Q: The target is a bacterial mRNA interferase: MQRGDIWWASAATPKDPEPGNRQPVLIVQVNAFNRSNIPTVLVATVTSNVDLAEAPGNVQLTRKQSRLPKSSVVDVSRIFTLDRRHLIERVGQIPTKQMTAVEDGLRLTLAL

The starting minibinder is: NAFSELVLELLRNAERKIIELKKAGDIAQAKDKLRLLRKFGHKAIASGKLSDDAEKEVRKMIKDMEKALGVKSESN

The predicted pose of the binder on its target:
Amino acid sequence: MQRGDIWWASAATPKDPEPGNRQPVLIVQVNAFNRSNIPTVLVATVTSNVDLAEAPGNVQLTRKQSRLPKSSVVDVSRIFTLDRRHLIERVGQIPTKQMTAVEDGLRLTLAL
Amino acid sequence: NAFSELVLELLRNAERKIIELKKAGDIAQAKDKLRLLRKFGHKAIASGKLSDDAEKEVRKMIKDMEKALGVKSESN
């Protein structure tokens, strides 16, 4: 598990039936934490609601860039800490250009 | 409109940071923040969702910070 990976994760809320309780997340924390004994991981929400691409700082991903079945958006305003046990299945790493765009969106959103 | 208000608030935060970094003599970091102001300001303008007044304010913020740091205008 590395920074820039998309993973399928257990949903915190049961809005969708099984298997719709899974949602994709993007790993945004540094790899030094990922290699550590810290039981949690900091992630951003990934959604197929492409209207959210219009929100400042969000990053749209194509199917090829995300390796997900649909076009999706990284929502930089929805950052969560997850227990690592909620990470179910690795999808793949997004391209560096898109990860740089996510980093810029995080800087904007967090006033950094 | 709500979109314009959100954009202006986010970009004013970036503008304030540029001013603070310039006052501290940290021109390199001030220019990094100007890159963010330009990127997201021009993206918001291109979206067509800003009110006319908000678009004018965004363009002014970018132009003012470019002048303050001695950076030439870009079309991107």
């Amino acid at each position: 598990m590395q920074r820039g990976d998309i993973w399928w994760a257990s949903a915190a809320t049961p809005k969708d039936p099984e298997p719709g309780n899974r949602q994709p997340v993007l790993i945004v924390q540094v790899n030094a934490f990922n290699r550590s004994n810290i039981p949690t991981v900091l992630v951003a929400t990934v959604t197929s609601n492409v209207d959210l691409a219009e929100a400042p700082g969000n990053v749209q991903l194509t199917r090829k860039q995300s390796r997900l079945p649909k076009s999706s958006v990284v929502d930089v305003s929805r950052i969560f800490t997850l227990d690592r046990r909620h990470l179910i299945e690795r999808v793949g790493q997004i391209p560096t250009k898109q990860m740089t765009a996510v980093e810029d969106g995080l800087r904007l959103t967090l006033a950094l | 409109n709500a979109f314009s208000e959100l954009v202006l608030e986010l970009l004013r935060n970036a503008e304030r940071k540029i001013i603070e970094l310039k006052k501290a003599g940290d021109i390199a970091q001030a220019k990094d923040k100007l890159r963010l102001l330009r990127k997201f300001g021009h993206k918001a303008i291109a979206s067509g969702k800003l009110s006319d007044d908000a678009e004018k304010e965004v363009r002014k913020m970018i132009k003012d910070m470019e002048k303050a740091l001695g950076v030439k205008s870009e079309s991107n």

A: All structures and binding outcomes here are computed predictions, not measurements.

Q: The first candidate mutates the binder's Leu11 to Met and Arg35 to Phe. Leu11 grazes target Leu108, while Arg35 forms a salt bridge with target Asp104 near the like-charged Arg107. What happens?

A: Predicted affinity is lower, and the starting design remains the incumbent. No reliable binding arrangement emerges. Losing the salt bridge could matter, but the mutations are not tested separately.

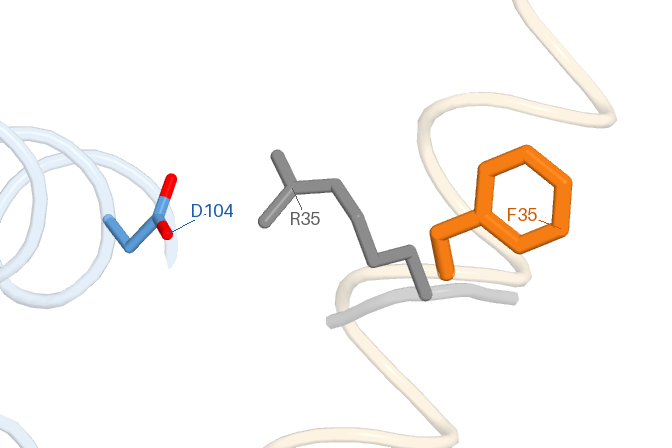
Arg35 to Phe beside target Asp104, with the old side chain gray, the new one orange and target residues blue. Each close-up shows one of several predicted models, with close polar atoms joined by dashes; some don't hold up in repeat predictions, and the text doesn't count them.

Q: Binder Leu10, in the first helix, rests against target Pro56 and Leu108. What about Leu10 to Val?

A: This is expected to be a weaker binder. Valine keeps both partners, and binder Asp32 gains a salt bridge with target Arg107, but the shorter side chain probably fills the space less well.

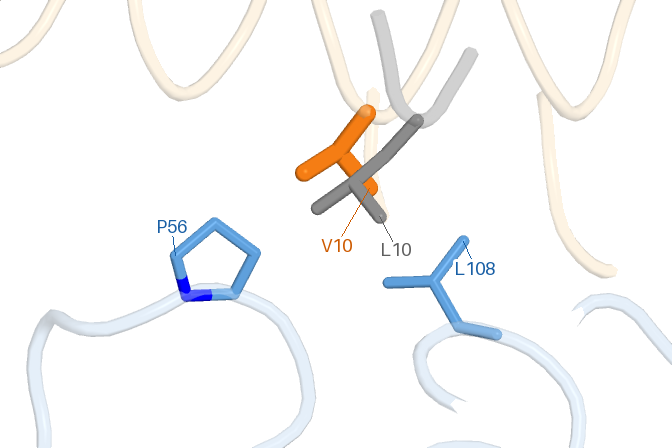
Leu10 to Val, with target Pro56 and Leu108.

Q: And Leu10 to Phe, against those same residues?

A: Predicted affinity is again lower. The ring reaches both partners too. Since smaller and larger replacements both lose, leucine's shape seems to suit this spot, and it stays.

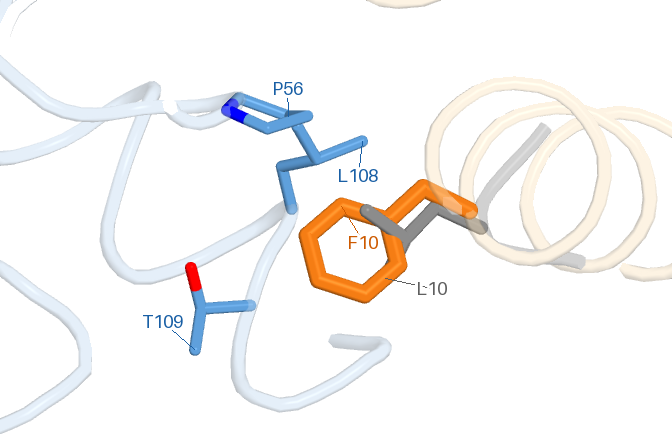
Leu10 to Phe, with target Pro56, Leu108 and Thr109.

Q: One helical turn away, binder Val7 only brushes target Pro56. How does Val7 to Leu fare?

A: Predicted affinity is higher, making this the incumbent. Leucine settles against Pro56, and binder Phe3 now also meets target Glu54 and Ala55. The extra reach likely seats the helix more snugly on this target loop.

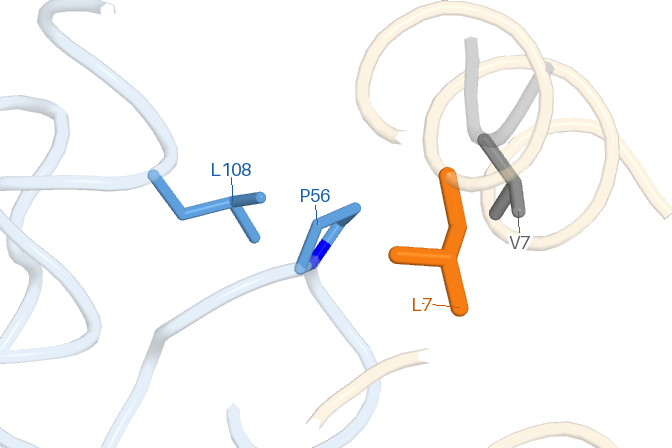
Val7 to Leu, with target Pro56 and Leu108.

Q: Binder Phe3 now lies across target Glu54, Ala55 and Pro56. What does Phe3 to Tyr do?

A: Predicted affinity is about the same, so phenylalanine stays. Tyrosine covers the same residues, and its hydroxyl appears to add nothing.

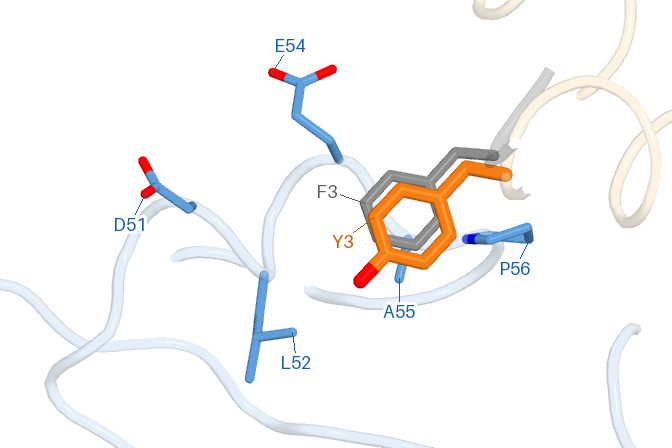
Phe3 to Tyr, with target Glu54, Ala55 and Pro56.

Q: Binder Asp64, in the third helix, has no lasting contact with the target. What about Asp64 to Glu?

A: The candidate is expected to be a weaker binder and is dropped. Glutamate makes no lasting contact either, so the contacts do not explain the loss.

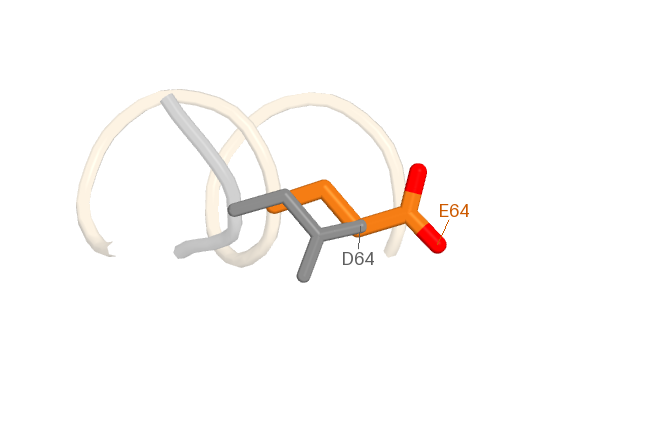
Asp64 to Glu, with no target residue close enough to draw.

Q: In the binder's second helix, Lys39 leans on target Asp104 and forms a salt bridge with it, while Phe40 contacts target Gly57, Asp104 and Leu108. What follows from Lys39 to Gln with Phe40 to Leu?

A: Predicted affinity is far lower, and the incumbent stands. The model cannot place the binder with confidence. Removing a positive charge and a broad ring together plausibly undermines the grip on the target's helix, though each mutation's share is unknown.

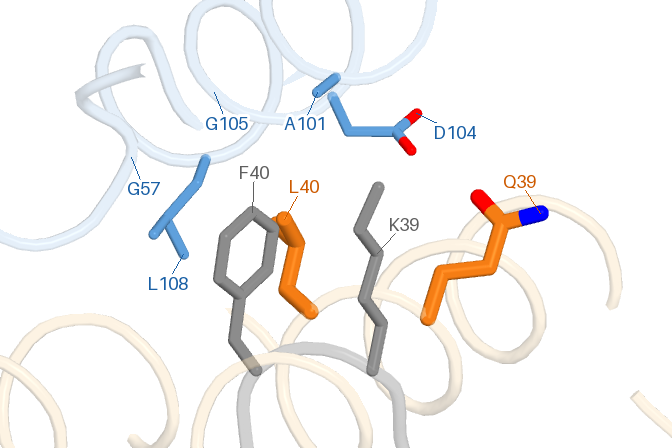
Phe40 to Leu and Lys39 to Gln, with target Gly57, Asp104 and Leu108.

Q: Another candidate combines Phe3 to Tyr, Ser51 to Thr and Glu74 to Ser. Phe3 covers target Glu54 through Pro56, and the other two sit in binder loops without steady target contact. The result?

A: It is expected to be a weaker binder and is set aside. Tyrosine now meets only Pro56, while the new loop residues stay unengaged. Tyrosine alone is neutral, which suggests an indirect effect involving the loop mutations.

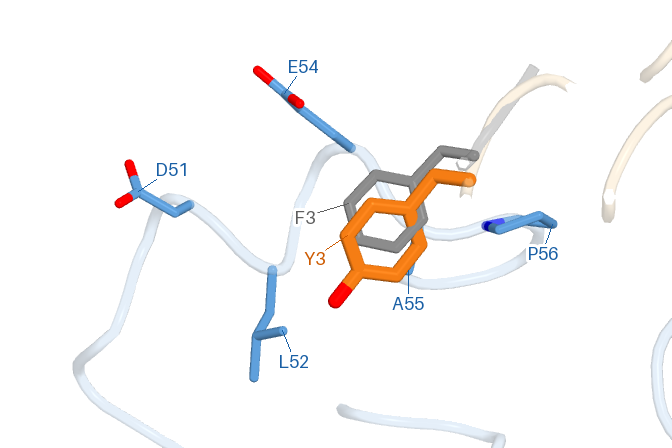
Phe3 to Tyr, with target Glu54, Ala55 and Pro56.

Q: What about Ala2 to Lys, Phe3 to Trp and Glu20 to Gln? Of these binder residues, only Phe3 holds the target, along Glu54 through Pro56.

A: Predicted affinity is higher, and all three enter the incumbent. Tryptophan lies on the same stretch, while Lys2 and Gln20 make no steady contact. The larger ring may cover the loop better, but the other mutations make the binder more positive, and neither effect is isolated.

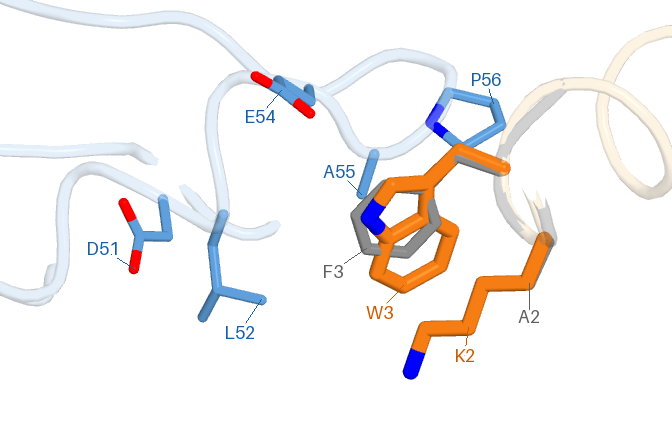
Phe3 to Trp and Ala2 to Lys, with target Glu54, Ala55 and Pro56.

Q: Binder Asn13 skims target Ala111, and binder Leu36 nestles against target Asp104 and Arg107. How do Asn13 to Phe and Leu36 to Asp fare together?

A: This is expected to be a far weaker binder, so neither is kept. Phe13 rests on Ala111, and Asp36 pairs with Arg107 but also sits near the negative Asp104. Binder Arg35 loses its salt bridge to Asp104, and binder Lys39 no longer leans on that residue. An acid here may disrupt the surrounding charge pairing, although Phe13 could also contribute.

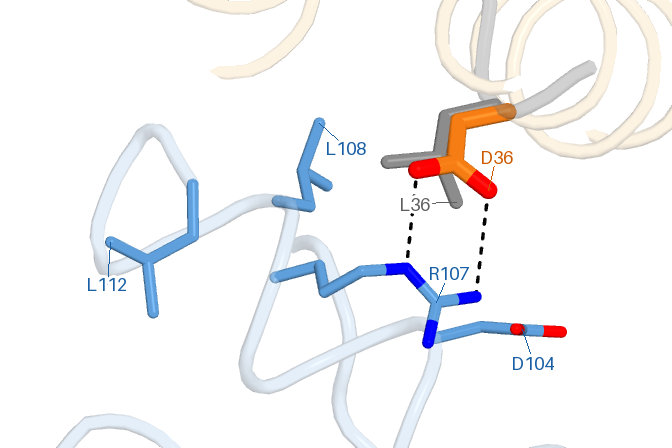
Leu36 to Asp, with target Asp104, Arg107 and Leu108.

Q: Binder Lys33 hydrogen bonds to the backbone of target Leu112. What does Lys33 to Leu do?

A: Predicted affinity is lower, so lysine stays. Leucine cannot form that bond and only grazes target Arg107. Binder Lys17 gains a hydrogen bond to target Ala111's backbone, and binder Asp32 pairs with Arg107, but these apparently fail to compensate.

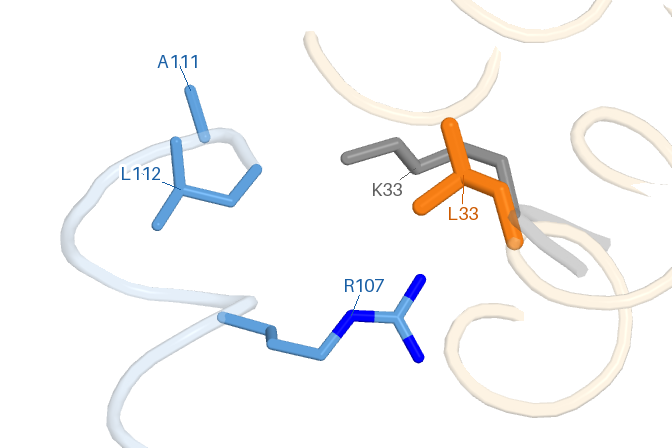
Lys33 to Leu, with target Arg107, Ala111 and Leu112.

Q: Consider Leu7 to Glu, Lys33 to Arg and Leu36 to Arg. The original residues contact the target at Pro56, at Leu112's backbone, and at Asp104 and Arg107, respectively. What is predicted?

A: Affinity is predicted to be far lower, and the incumbent holds. No dependable complex emerges. Replacing two nonpolar interface residues with charged ones is a likely cause, though no single mutation can be blamed.

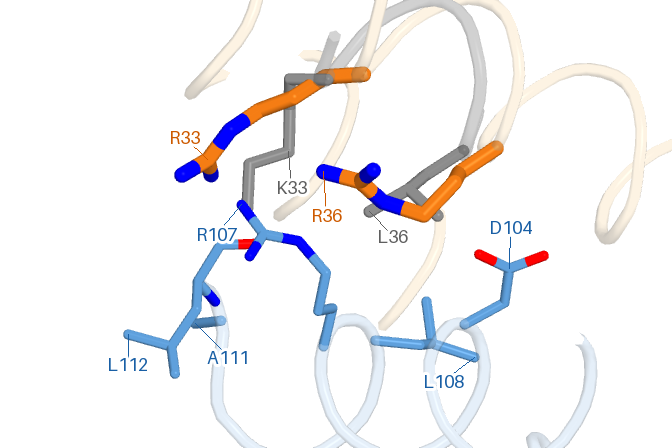
Leu36 to Arg and Lys33 to Arg, with target Asp104, Arg107 and Leu112.

Q: Binder Ala14 has no steady target contact, while Lys49, in a binder loop, forms a salt bridge with target Glu54. What about Ala14 to Val with Lys49 to Asn?

A: The candidate is expected to be a stronger binder and becomes the incumbent. Val14 lightly touches target Leu108. Asn49 makes no lasting contact, and binder Asn1 now hydrogen bonds to Glu54. The salt bridge thus seems dispensable, though either mutation could account for the gain.

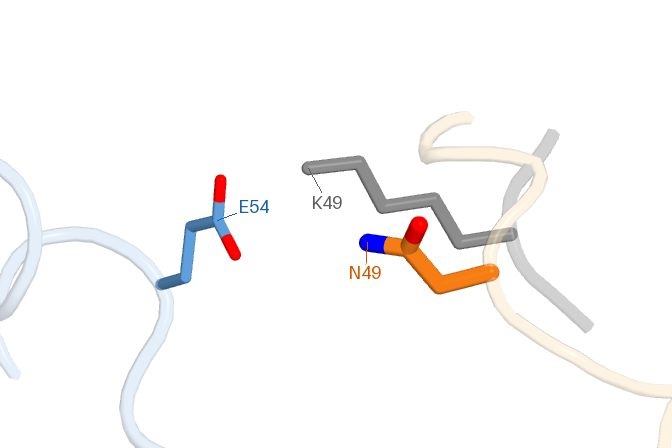
Lys49 to Asn, with target Glu54.

Q: Binder Phe40 spans target Gly57, Asp104 and Leu108, and binder Lys43 brushes target Asn58. What comes of Phe40 to His with Lys43 to Gly?

A: Predicted affinity is lower, and both are discarded. Histidine keeps Asp104 and Leu108 but misses Gly57, and glycine has no steady contact. The smaller, more polar ring may fit less well, and glycine may loosen the helix.

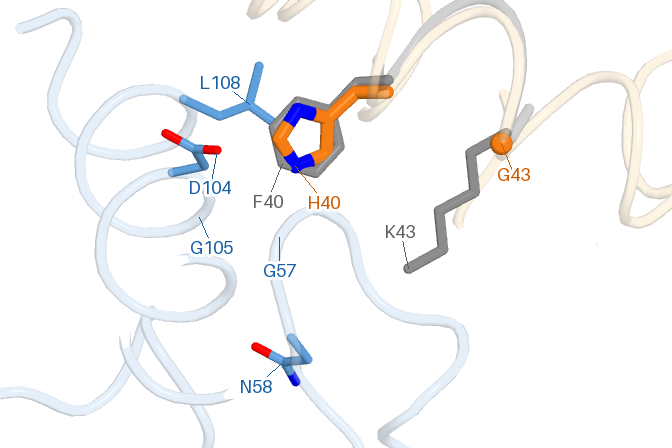
Phe40 to His and Lys43 to Gly, with target Gly57, Asn58, Asp104 and Leu108.

Q: Binder Leu7 sits against target Pro56. What does Leu7 to Val do in this incumbent?

A: Predicted affinity is far lower, so leucine stays. Valine hardly reaches Pro56. Binder Trp3 gains a hydrogen bond to target Glu54's backbone but stops lying against Glu54 and Ala55, and binder Asn1 loses its bond to Glu54. Leucine appears to position this whole end of the helix.

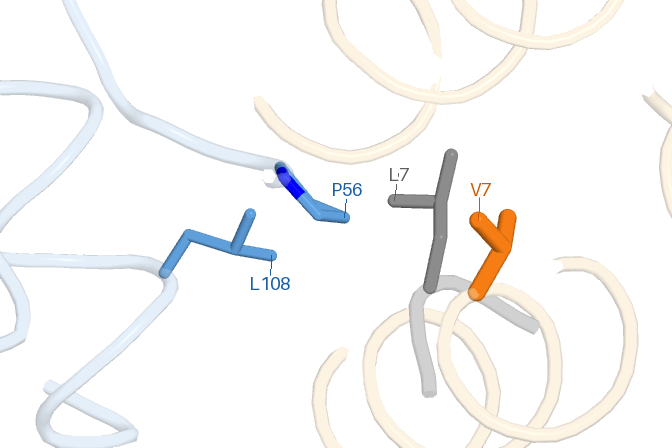
Leu7 to Val, with target Pro56 and Leu108.

Q: And Phe40 to Met alone, where the binder's ring meets target Gly57, Asp104 and Leu108?

A: This is expected to be a weaker binder and is not kept. Methionine retains Asp104 and Leu108 but loses Gly57, while binder Lys43 gains a hydrogen bond to target Asn58's backbone. As with histidine, the side chain seems unable to bridge the target's loop and helix the way phenylalanine does.

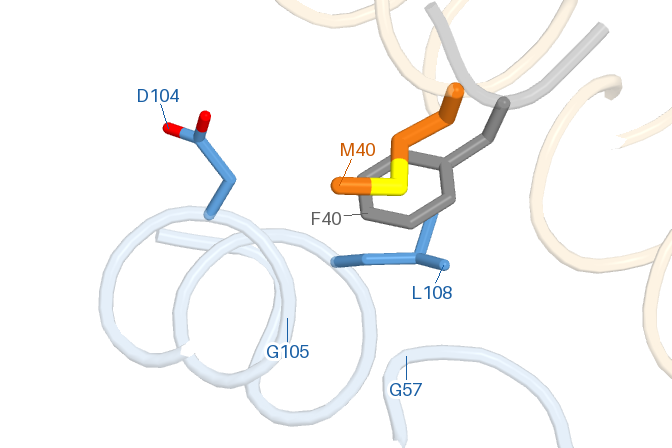
Phe40 to Met, with target Gly57, Asp104 and Leu108.

Q: Which design is best overall?

A: The incumbent, carrying Ala2 to Lys, Phe3 to Trp, Val7 to Leu, Ala14 to Val, Glu20 to Gln and Lys49 to Asn. Its predicted affinity is far higher than the starting design's, and its interface is modelled with confidence.

Its sequence is: NKWSELLLELLRNVERKIIQLKKAGDIAQAKDKLRLLRKFGHKAIASGNLSDDAEKEVRKMIKDMEKALGVKSESN

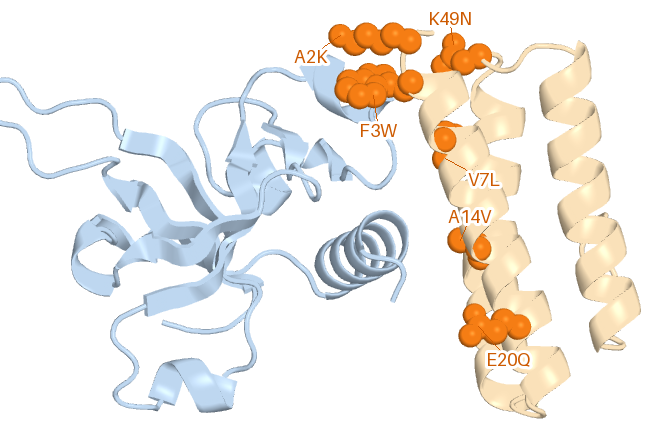
The final complex, with the target pale blue, the binder pale orange and side chains that differ from the start as orange spheres.

Q: What does this target want from a binder?

A: The predictions favor nonpolar cover for the target's Pro56 loop and nearby Leu108. The binder's first helix supplies it through an aromatic ring at position 3, tryptophan in the best design, and leucines at 6, 7 and 10. Position 7 has the clearest support, with leucine preferred over valine in both directions.

On the second helix, they favor Phe40 spanning target Gly57, Asp104 and Leu108, and Lys33 reaching target Leu112. Binder Leu36 lies against target Asp104 and Arg107, with binder Arg35 and Lys39 offering positive charge to Asp104, although these three are only ever mutated alongside other residues.

They disfavor shortening Leu7, resizing Leu10 and replacing Lys33 with leucine or Phe40 with methionine. Combinations that put charge at 7 or 36, or remove it from 35 or 39, also fare poorly. A new salt bridge or hydrogen bond does not by itself promise higher predicted affinity, since several losing candidates gain one.